The target is a type III secretion system chaperone from a Parachlamydiaceae bacterium.

Target sequence: MLEKLIENLIPDMELGNTKLASEVPGTYAIPLDDGLTVLISEIPNGISLKCSVAPYPKVHEEIFSTQAMLGNLFGQGTRGATLGLSNDGNTLTLTQIIDYNIDYKEFKELLEDFINAVDFWRDEALNHK

Starting minibinder sequence: SKRFAEIIKKLAELFEKYAPDKSEIIEEFKEVFRKAEEGEHGHYSDNEIKMEFYKVFRKWLESGGKLSKEMFKEIFEIFQ

Computed backbone of the complex, before any changes:
């Protein structure tokens, strides 16, 4: 149950004064240090993590797309998450689906890995030349 | 693994869709898929299959292939 995982997360990430619940039932917004937000949602088969990581690079776009594809293939800076693209094509995204029973300890480790992947790929996108 | 072999299959089909005139390279992508199927029986590790795919992908790039943002979006959908 996502609600209990989020309740346990609040003290561990010092989120006590942050409103995490969104208007959408079962969806929570976790703020990151750089102004980004991880959306964590209940879905029929588990839990979804999603972040809008950075604007998709407009210079040498095909080279960046190659890096992102190889990142998905080899797990480079993604681990269990997948790099993607927003529907309008302007934003690099990172998404992870947890389709199994997960306890809090594993959930926190997975979330920390996801945040690390966000940081890595945001740097890659913003520094892309 | 079975999921990884499925991903490789879909990638091979995608490259065939976008580069139908590069039949030799397309056949090499299909051979990577056949090796991925054998990996379900312990003949190849997922890492070996990834390296085989990468070698063919490099040939595709050297032949003038370009991975558009649109192709990447389709690739993302395959990894979902």

All structures and binding effects described here are computed, not measured.

## Step 1: S68N+K69S+F72L

With S68N+K69S+F72L, predicted affinity falls relative to the starting design, which remains the reference. Binder K69 forms a salt bridge with target E61 and a hydrogen bond to the G89 backbone; serine, short and uncharged, keeps neither. L72 retains target Y56 and S65 but gives up the phenylalanine's other contacts, including A68 and M69, while N68 has no lasting partner. Losing the lysine is a plausible cause, although the edits are not separated.

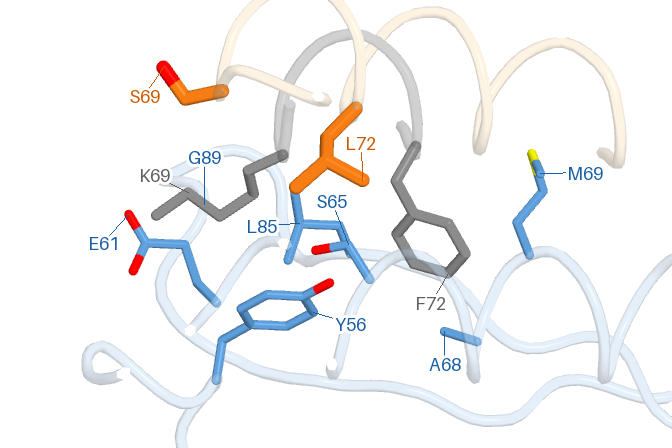
Binder edits F72L and K69S near target Y56, E61, S65 and M69, with old side chains gray, new ones orange and target residues blue. Only one of the repeated predictions is pictured each time, with dashes for its possible hydrogen bonds; the text follows the consensus of the predictions, so the two can differ.

## Step 2: F57W+K66R+K73E

F57W+K66R+K73E is predicted to bind much more weakly and is discarded. In the reference, binder F57 on helix 3 rests against target T66, M69 and L70, the loop residue K66 meets target E62, and K73 lies on target L85. The variant cannot be placed reliably, so crowding by tryptophan and the charge reversal at position 73 are only possible explanations.

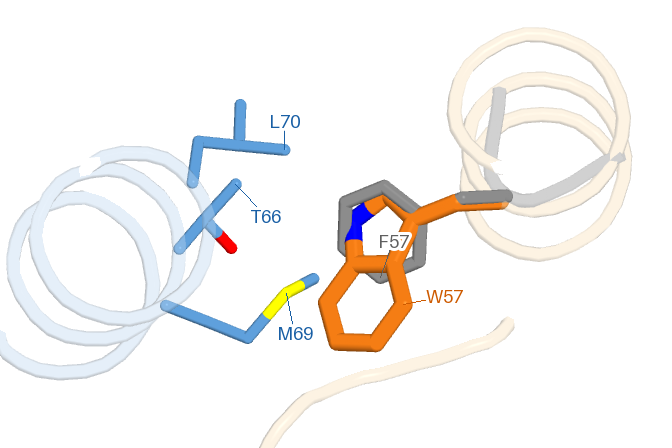
F57W beside target T66, M69 and L70, with the variant superimposed on the reference pose.

## Step 3: F72M

F72M is expected to enhance affinity greatly and becomes the reference. The phenylalanine on helix 4 touches target Y56, S65, A68, M69, L83 and G84, whereas methionine keeps only S65. Binder F76 now reaches target Y56 and A68, and binder L67 gains target T66, although some contacts lapse, including the salt bridge from binder K69. A slimmer, flexible side chain may let its neighbors settle more favorably.

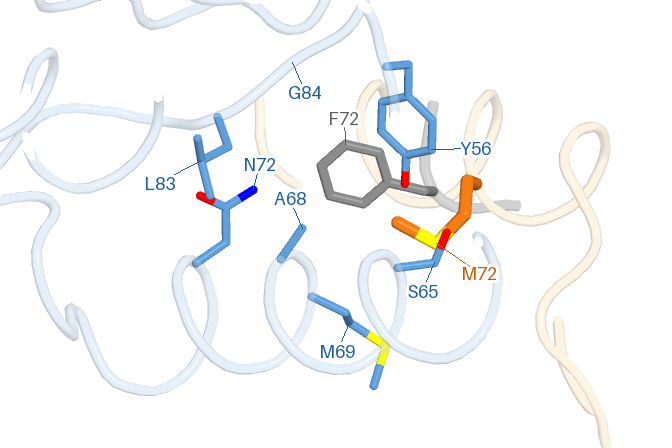
F72M among target Y56, S65, A68, M69, N72, L83 and G84.

## Step 4: K50Y+Q80H

The K50Y+Q80H variant ranks worse and is not kept. Tyrosine at position 50 on helix 3 still contacts target L73 and F74, but lacks the lysine's hydrogen bond to the L73 backbone. Binder M51 and Y54 also lose target F74, perhaps displaced by the ring, and new contacts from helix 1 evidently do not compensate. The terminal residue 80 goes from grazing the target to having no stable contact.

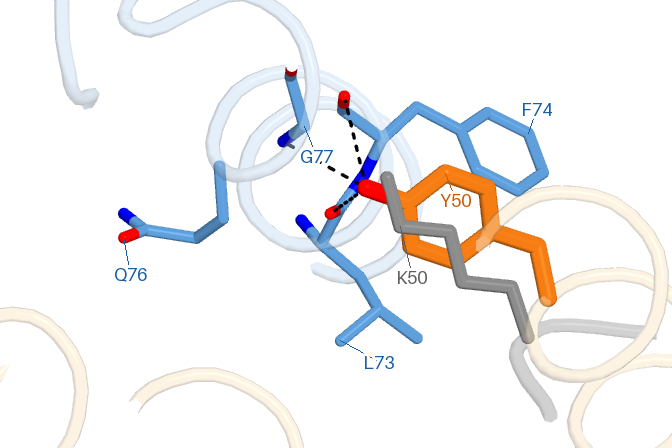
K50Y next to target L73, F74, Q76 and G77.

## Step 5: I8K+K50L+I75K

Predicted affinity falls sharply with I8K+K50L+I75K, and the reference stands. Binder I8 on helix 1 only brushes target L73, while I75 on helix 4 lies against target M69. Lysines here would bring charge to nonpolar surfaces, and leucine at position 50 cannot donate a side-chain hydrogen bond. No dependable binding geometry emerges to distinguish these possibilities.

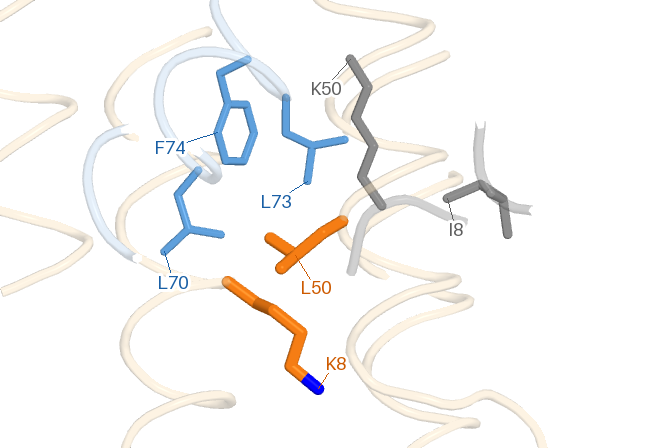
K50L and I8K near target L70, L73 and F74.

## Step 6: F33G+K73R

F33G+K73R is predicted to boost binding, and both edits are carried forward. Binder K73 only skims target L85 and G89; arginine rests on L85 and hydrogen bonds to the backbone of target N87. Its long side chain and guanidinium group suit an exposed loop backbone. Elsewhere, binder F15 gains target M69 and K50 loses its hydrogen bond. Position 33 on helix 2 has no persistent target contact, so arginine is the likelier contributor, though an indirect effect of glycine remains possible.

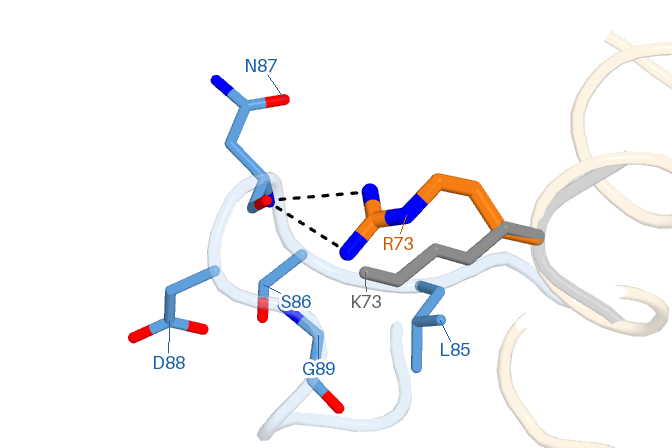
K73R alongside target L85, S86, N87, D88 and G89.

## Step 7: L67V+F79L

L67V+F79L ranks much worse, leaving the reference unchanged. Both side chains shrink: V67, in the loop before helix 4, keeps target S65 but loses T66, and L79 keeps target N72 but loses L73. Binder F76 also leaves target Y56 and A68. Reduced packing at both ends of helix 4 may loosen its fit.

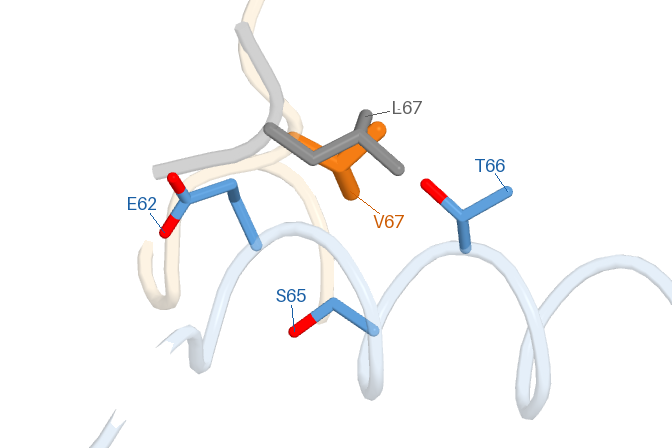
L67V near target E62, S65 and T66.

## Step 8: E27A+I49V+K69R

The E27A+I49V+K69R variant is predicted to bind more tightly and becomes the reference. In the preceding reference, binder K69 again pairs with target E61, and it hydrogen bonds to the G89 backbone. Arginine preserves both interactions, adds a hydrogen bond to the target P57 backbone, and lies against target Y56 and L85. Its broad guanidinium group can engage several acceptors at once. This probably explains the gain, since binder positions 27 and 49 make no sustained target contact, but it is not tested alone.

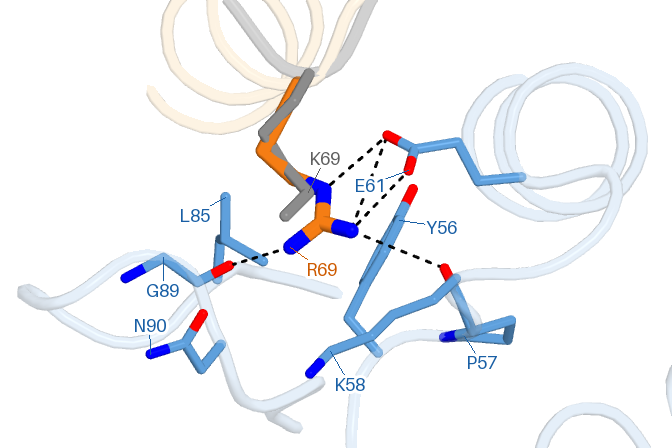
K69R among target Y56, P57, E61, L85 and G89.

## Step 9: L67A+F76Y+F79I

L67A+F76Y+F79I is expected to reduce affinity substantially and is rejected. Binder F76 occupies a largely nonpolar site formed by target Y56, A68, L83, G84 and L85. Tyrosine keeps only G84 of these and shifts toward target T82 and T95, hydrogen bonding to the latter. Binder I79 loses target L73, whereas A67 retains its contacts and adds target M69. The new hydrogen bond appears insufficient to offset the lost packing.

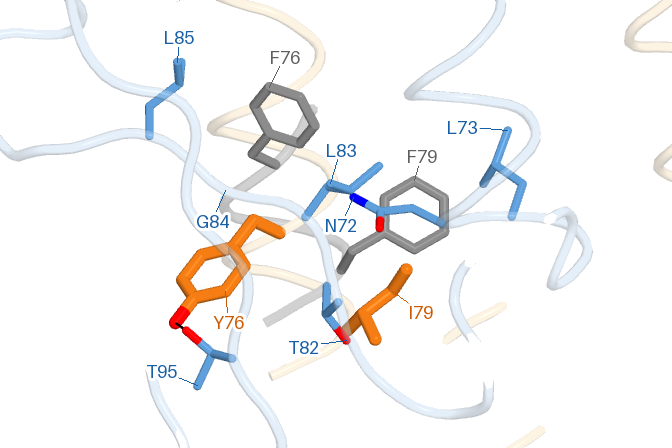
F76Y and F79I near target N72, L73, T82, G84 and T95.

## Step 10: Y54F

Y54F leaves predicted affinity essentially unchanged and is not adopted. The ring on helix 3 still meets target L70 but no longer touches F74. Neither the hydroxyl nor that contact seems critical in this setting.

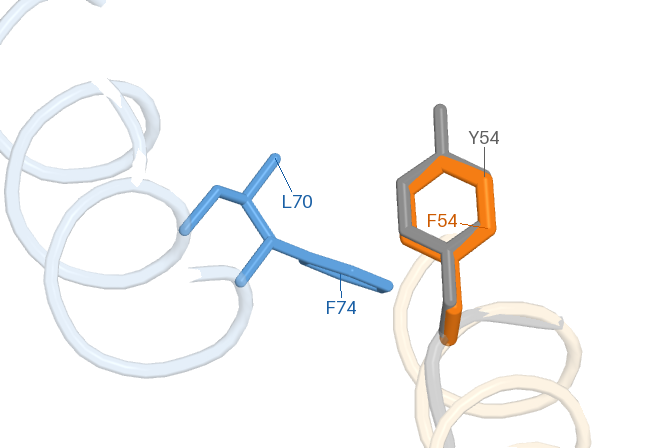
Y54F beside target L70 and F74.

## Step 11: R69D+M72W

R69D+M72W is predicted to diminish binding severely, so the reference is retained. Aspartate loses all the arginine's contacts, and its negative charge is poorly suited to target E61 and the nearby backbone carbonyls. The bulky W72 contacts target M69 in place of S65. The binder adopts a different pose, to which either edit could contribute.

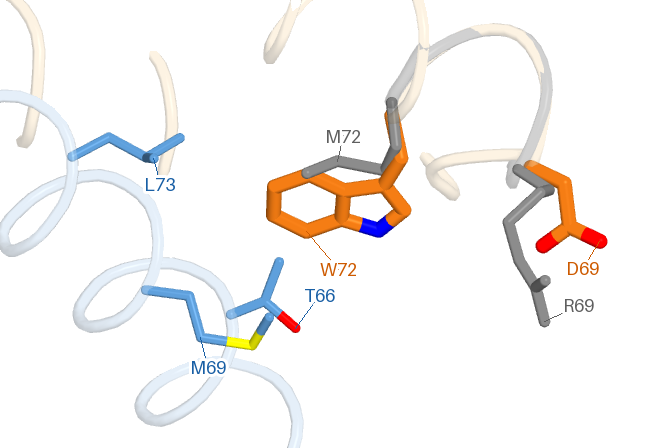
R69D and M72W near target T66, M69 and L73, with the reference binder superimposed on the new pose.

## Step 12: L67F+I75M+F76K

For L67F+I75M+F76K, predicted affinity falls steeply, and the edits are dropped. They alter the residues that cover target S65 and T66, target M69, and the site between target Y56 and L85, respectively. Replacing the binder's F76 ring with a charged lysine seems the harshest change, but the modeled placement is too uncertain to confirm this.

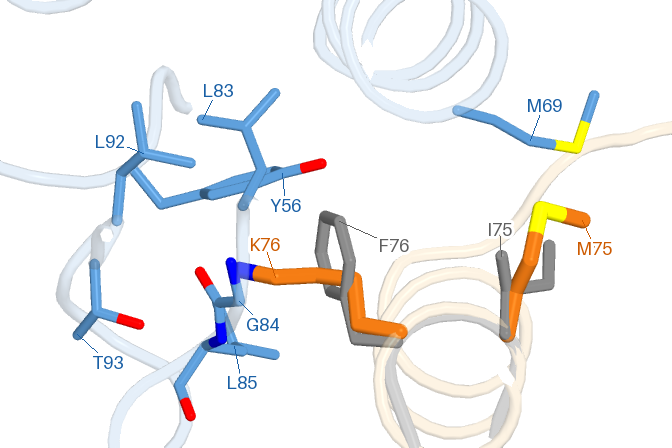
F76K and I75M near target Y56, M69, L83 and L85, with the variant superimposed on the reference pose.

## Step 13: F79I

F79I alone ranks far worse and is not retained. Binder F79 spans target N72 and L73, while the shorter, branched isoleucine reaches only N72. Binder F15 and F53 lose target M69, and K50 trades packing on target L73 for a backbone hydrogen bond. The ring seems to support packing beyond its own site, and its loss could account for much of the decline in step 9.

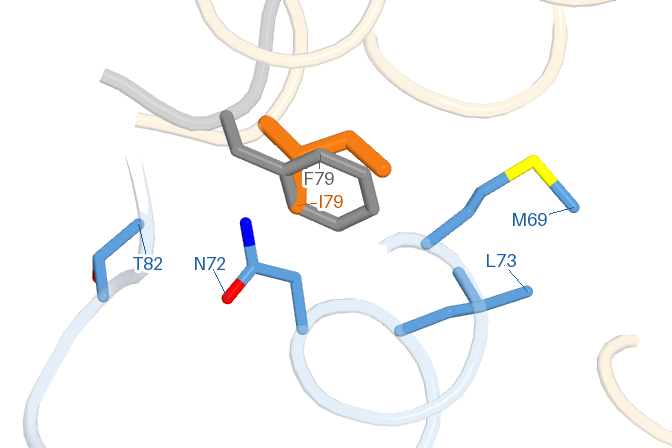
F79I near target M69, N72, L73 and T82.

## Step 14: M72N+I75W

The M72N+I75W variant is predicted to bind far more weakly and is set aside. Binder N72 gains hydrogen bonds to target Y56 and S65, and W75 still touches target M69. However, binder F15 and F53 lose that methionine, and R69 loses target Y56. Tryptophan may crowd its neighbors, and the asparagine's bonds may not repay the cost of shedding water.

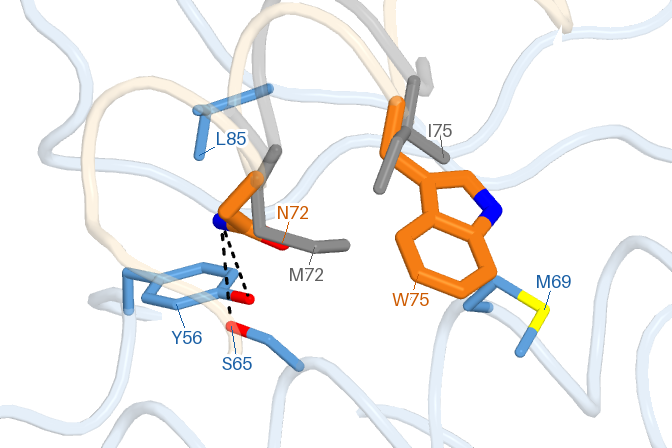
M72N and I75W near target Y56, S65, M69 and L85.

## Step 15: F53Y

F53Y is expected to reduce affinity, and the reference stays. Tyrosine on helix 3 keeps the phenylalanine's contacts with target M69 and L73, and other contacts appear, including binder L11 with target M69. The contacts therefore do not explain the result; a hydroxyl may simply be costly in these nonpolar surroundings.

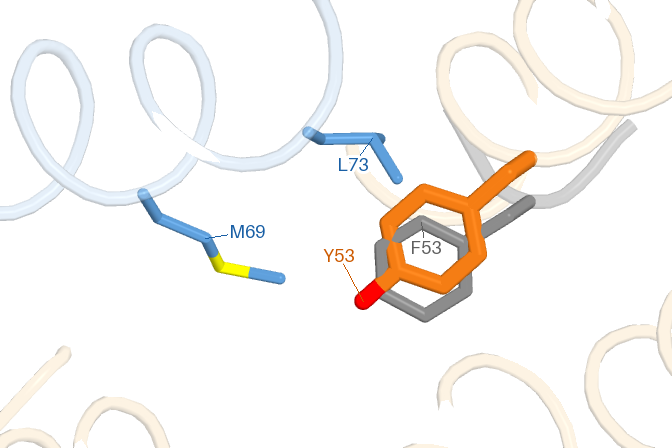
F53Y against target M69 and L73.

## Step 16: F57L+R69K

Predicted affinity falls with F57L+R69K, which is not carried forward. Binder L57 keeps target M69 but loses T66, and binder F53 also slips off M69. Lysine at position 69 retains target Y56, E61 and G89 but gives up L85 and the hydrogen bond to P57. This agrees with the apparent benefit of arginine in step 8, although the smaller residue at position 57 may share responsibility.

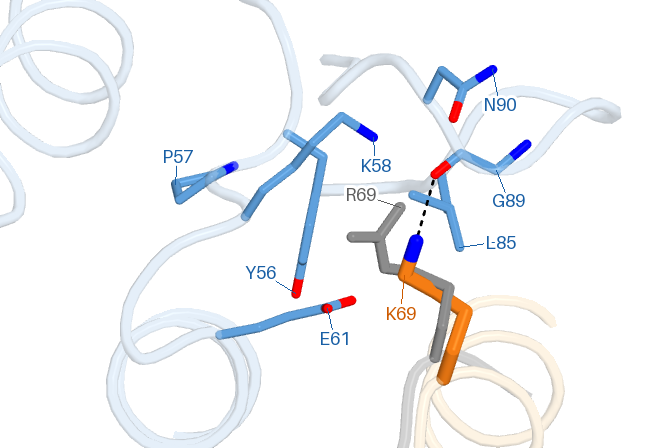
R69K among target Y56, P57, E61, L85 and G89.

## Step 17: F53W+F79L

F53W+F79L is predicted to diminish binding strongly and is discarded. Binder W53 preserves contact with target M69 and L73. Binder L79 keeps target N72 and gains M69 but loses L73, as does every replacement tried at this position. Binder F15 also loses target M69. The pattern resembles step 13, though added bulk at position 53 may contribute.

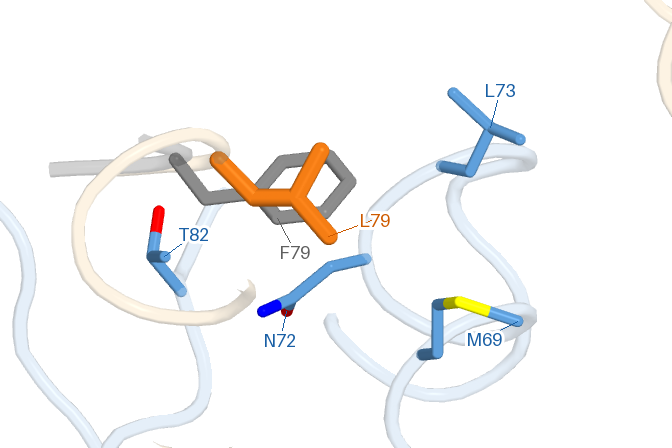
F79L near target M69, N72, L73 and T82.

## Step 18: M72Y+R73H

M72Y+R73H ranks much worse, and the reference holds. Binder Y72 touches target Y56, S65, A68 and M69, recovering much of the original phenylalanine's footprint, while binder R69 loses its hydrogen bond to target P57. Binder H73 lies on target L85 but lacks the arginine's bond to N87. A ring at position 72 may again crowd the site, with the shorter histidine possibly adding to the loss.

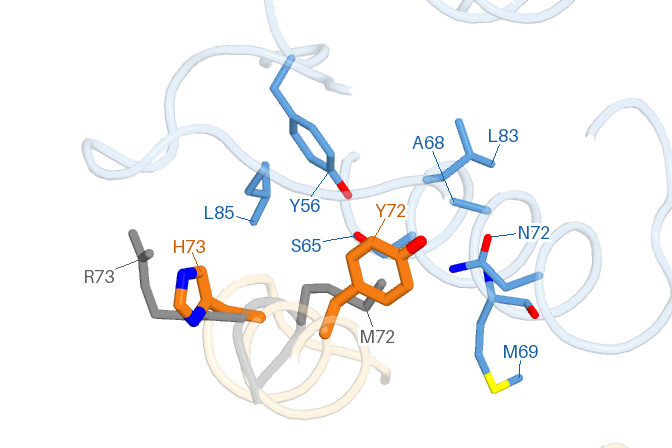
M72Y and R73H near target Y56, S65, A68, M69 and L85.

## What the predictions favor

The best design comes from step 8 and carries E27A+F33G+I49V+K69R+F72M+K73R. It ranks far better than the starting design, and its interface is modeled with confidence.

Final sequence: SKRFAEIIKKLAELFEKYAPDKSEIIAEFKEVGRKAEEGEHGHYSDNEVKMEFYKVFRKWLESGGKLSREMMREIFEIFQ

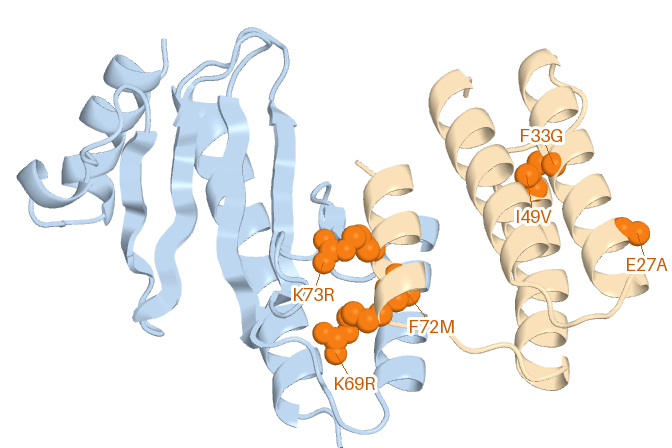
The final complex, with the target pale blue, the binder pale orange and side chains that differ from the start shown as orange spheres.

The predictions favor nonpolar coverage of target M69, L70, L73 and F74, supplied by binder F15, the helix 3 residues K50, M51, F53, Y54 and F57, and the helix 4 residues I75 and F79. Single edits support phenylalanine over tyrosine at position 53 and, strongly, over isoleucine at 79, whereas position 54 accepts phenylalanine or tyrosine. Evidence for keeping binder K50, F57, L67, I75 and F76 comes only from combined edits, with F76 filling the site between target Y56, A68 and L85.

At binder position 72, flexible methionine is clearly preferred to phenylalanine despite touching less of the target. Arginines appear to suit the polar edge: binder R69 engages target E61 and the P57 and G89 backbones, and binder R73 reaches the target N87 backbone.

The predictions argue against aliphatic replacements for binder F79, rings at position 72, short or acidic residues at 69 and 73, and charged or hydroxyl-bearing groups at the nonpolar sites held by F53, I75 and F76. Extra contacts or hydrogen bonds do not reliably raise predicted affinity, particularly when neighboring residues lose their packing.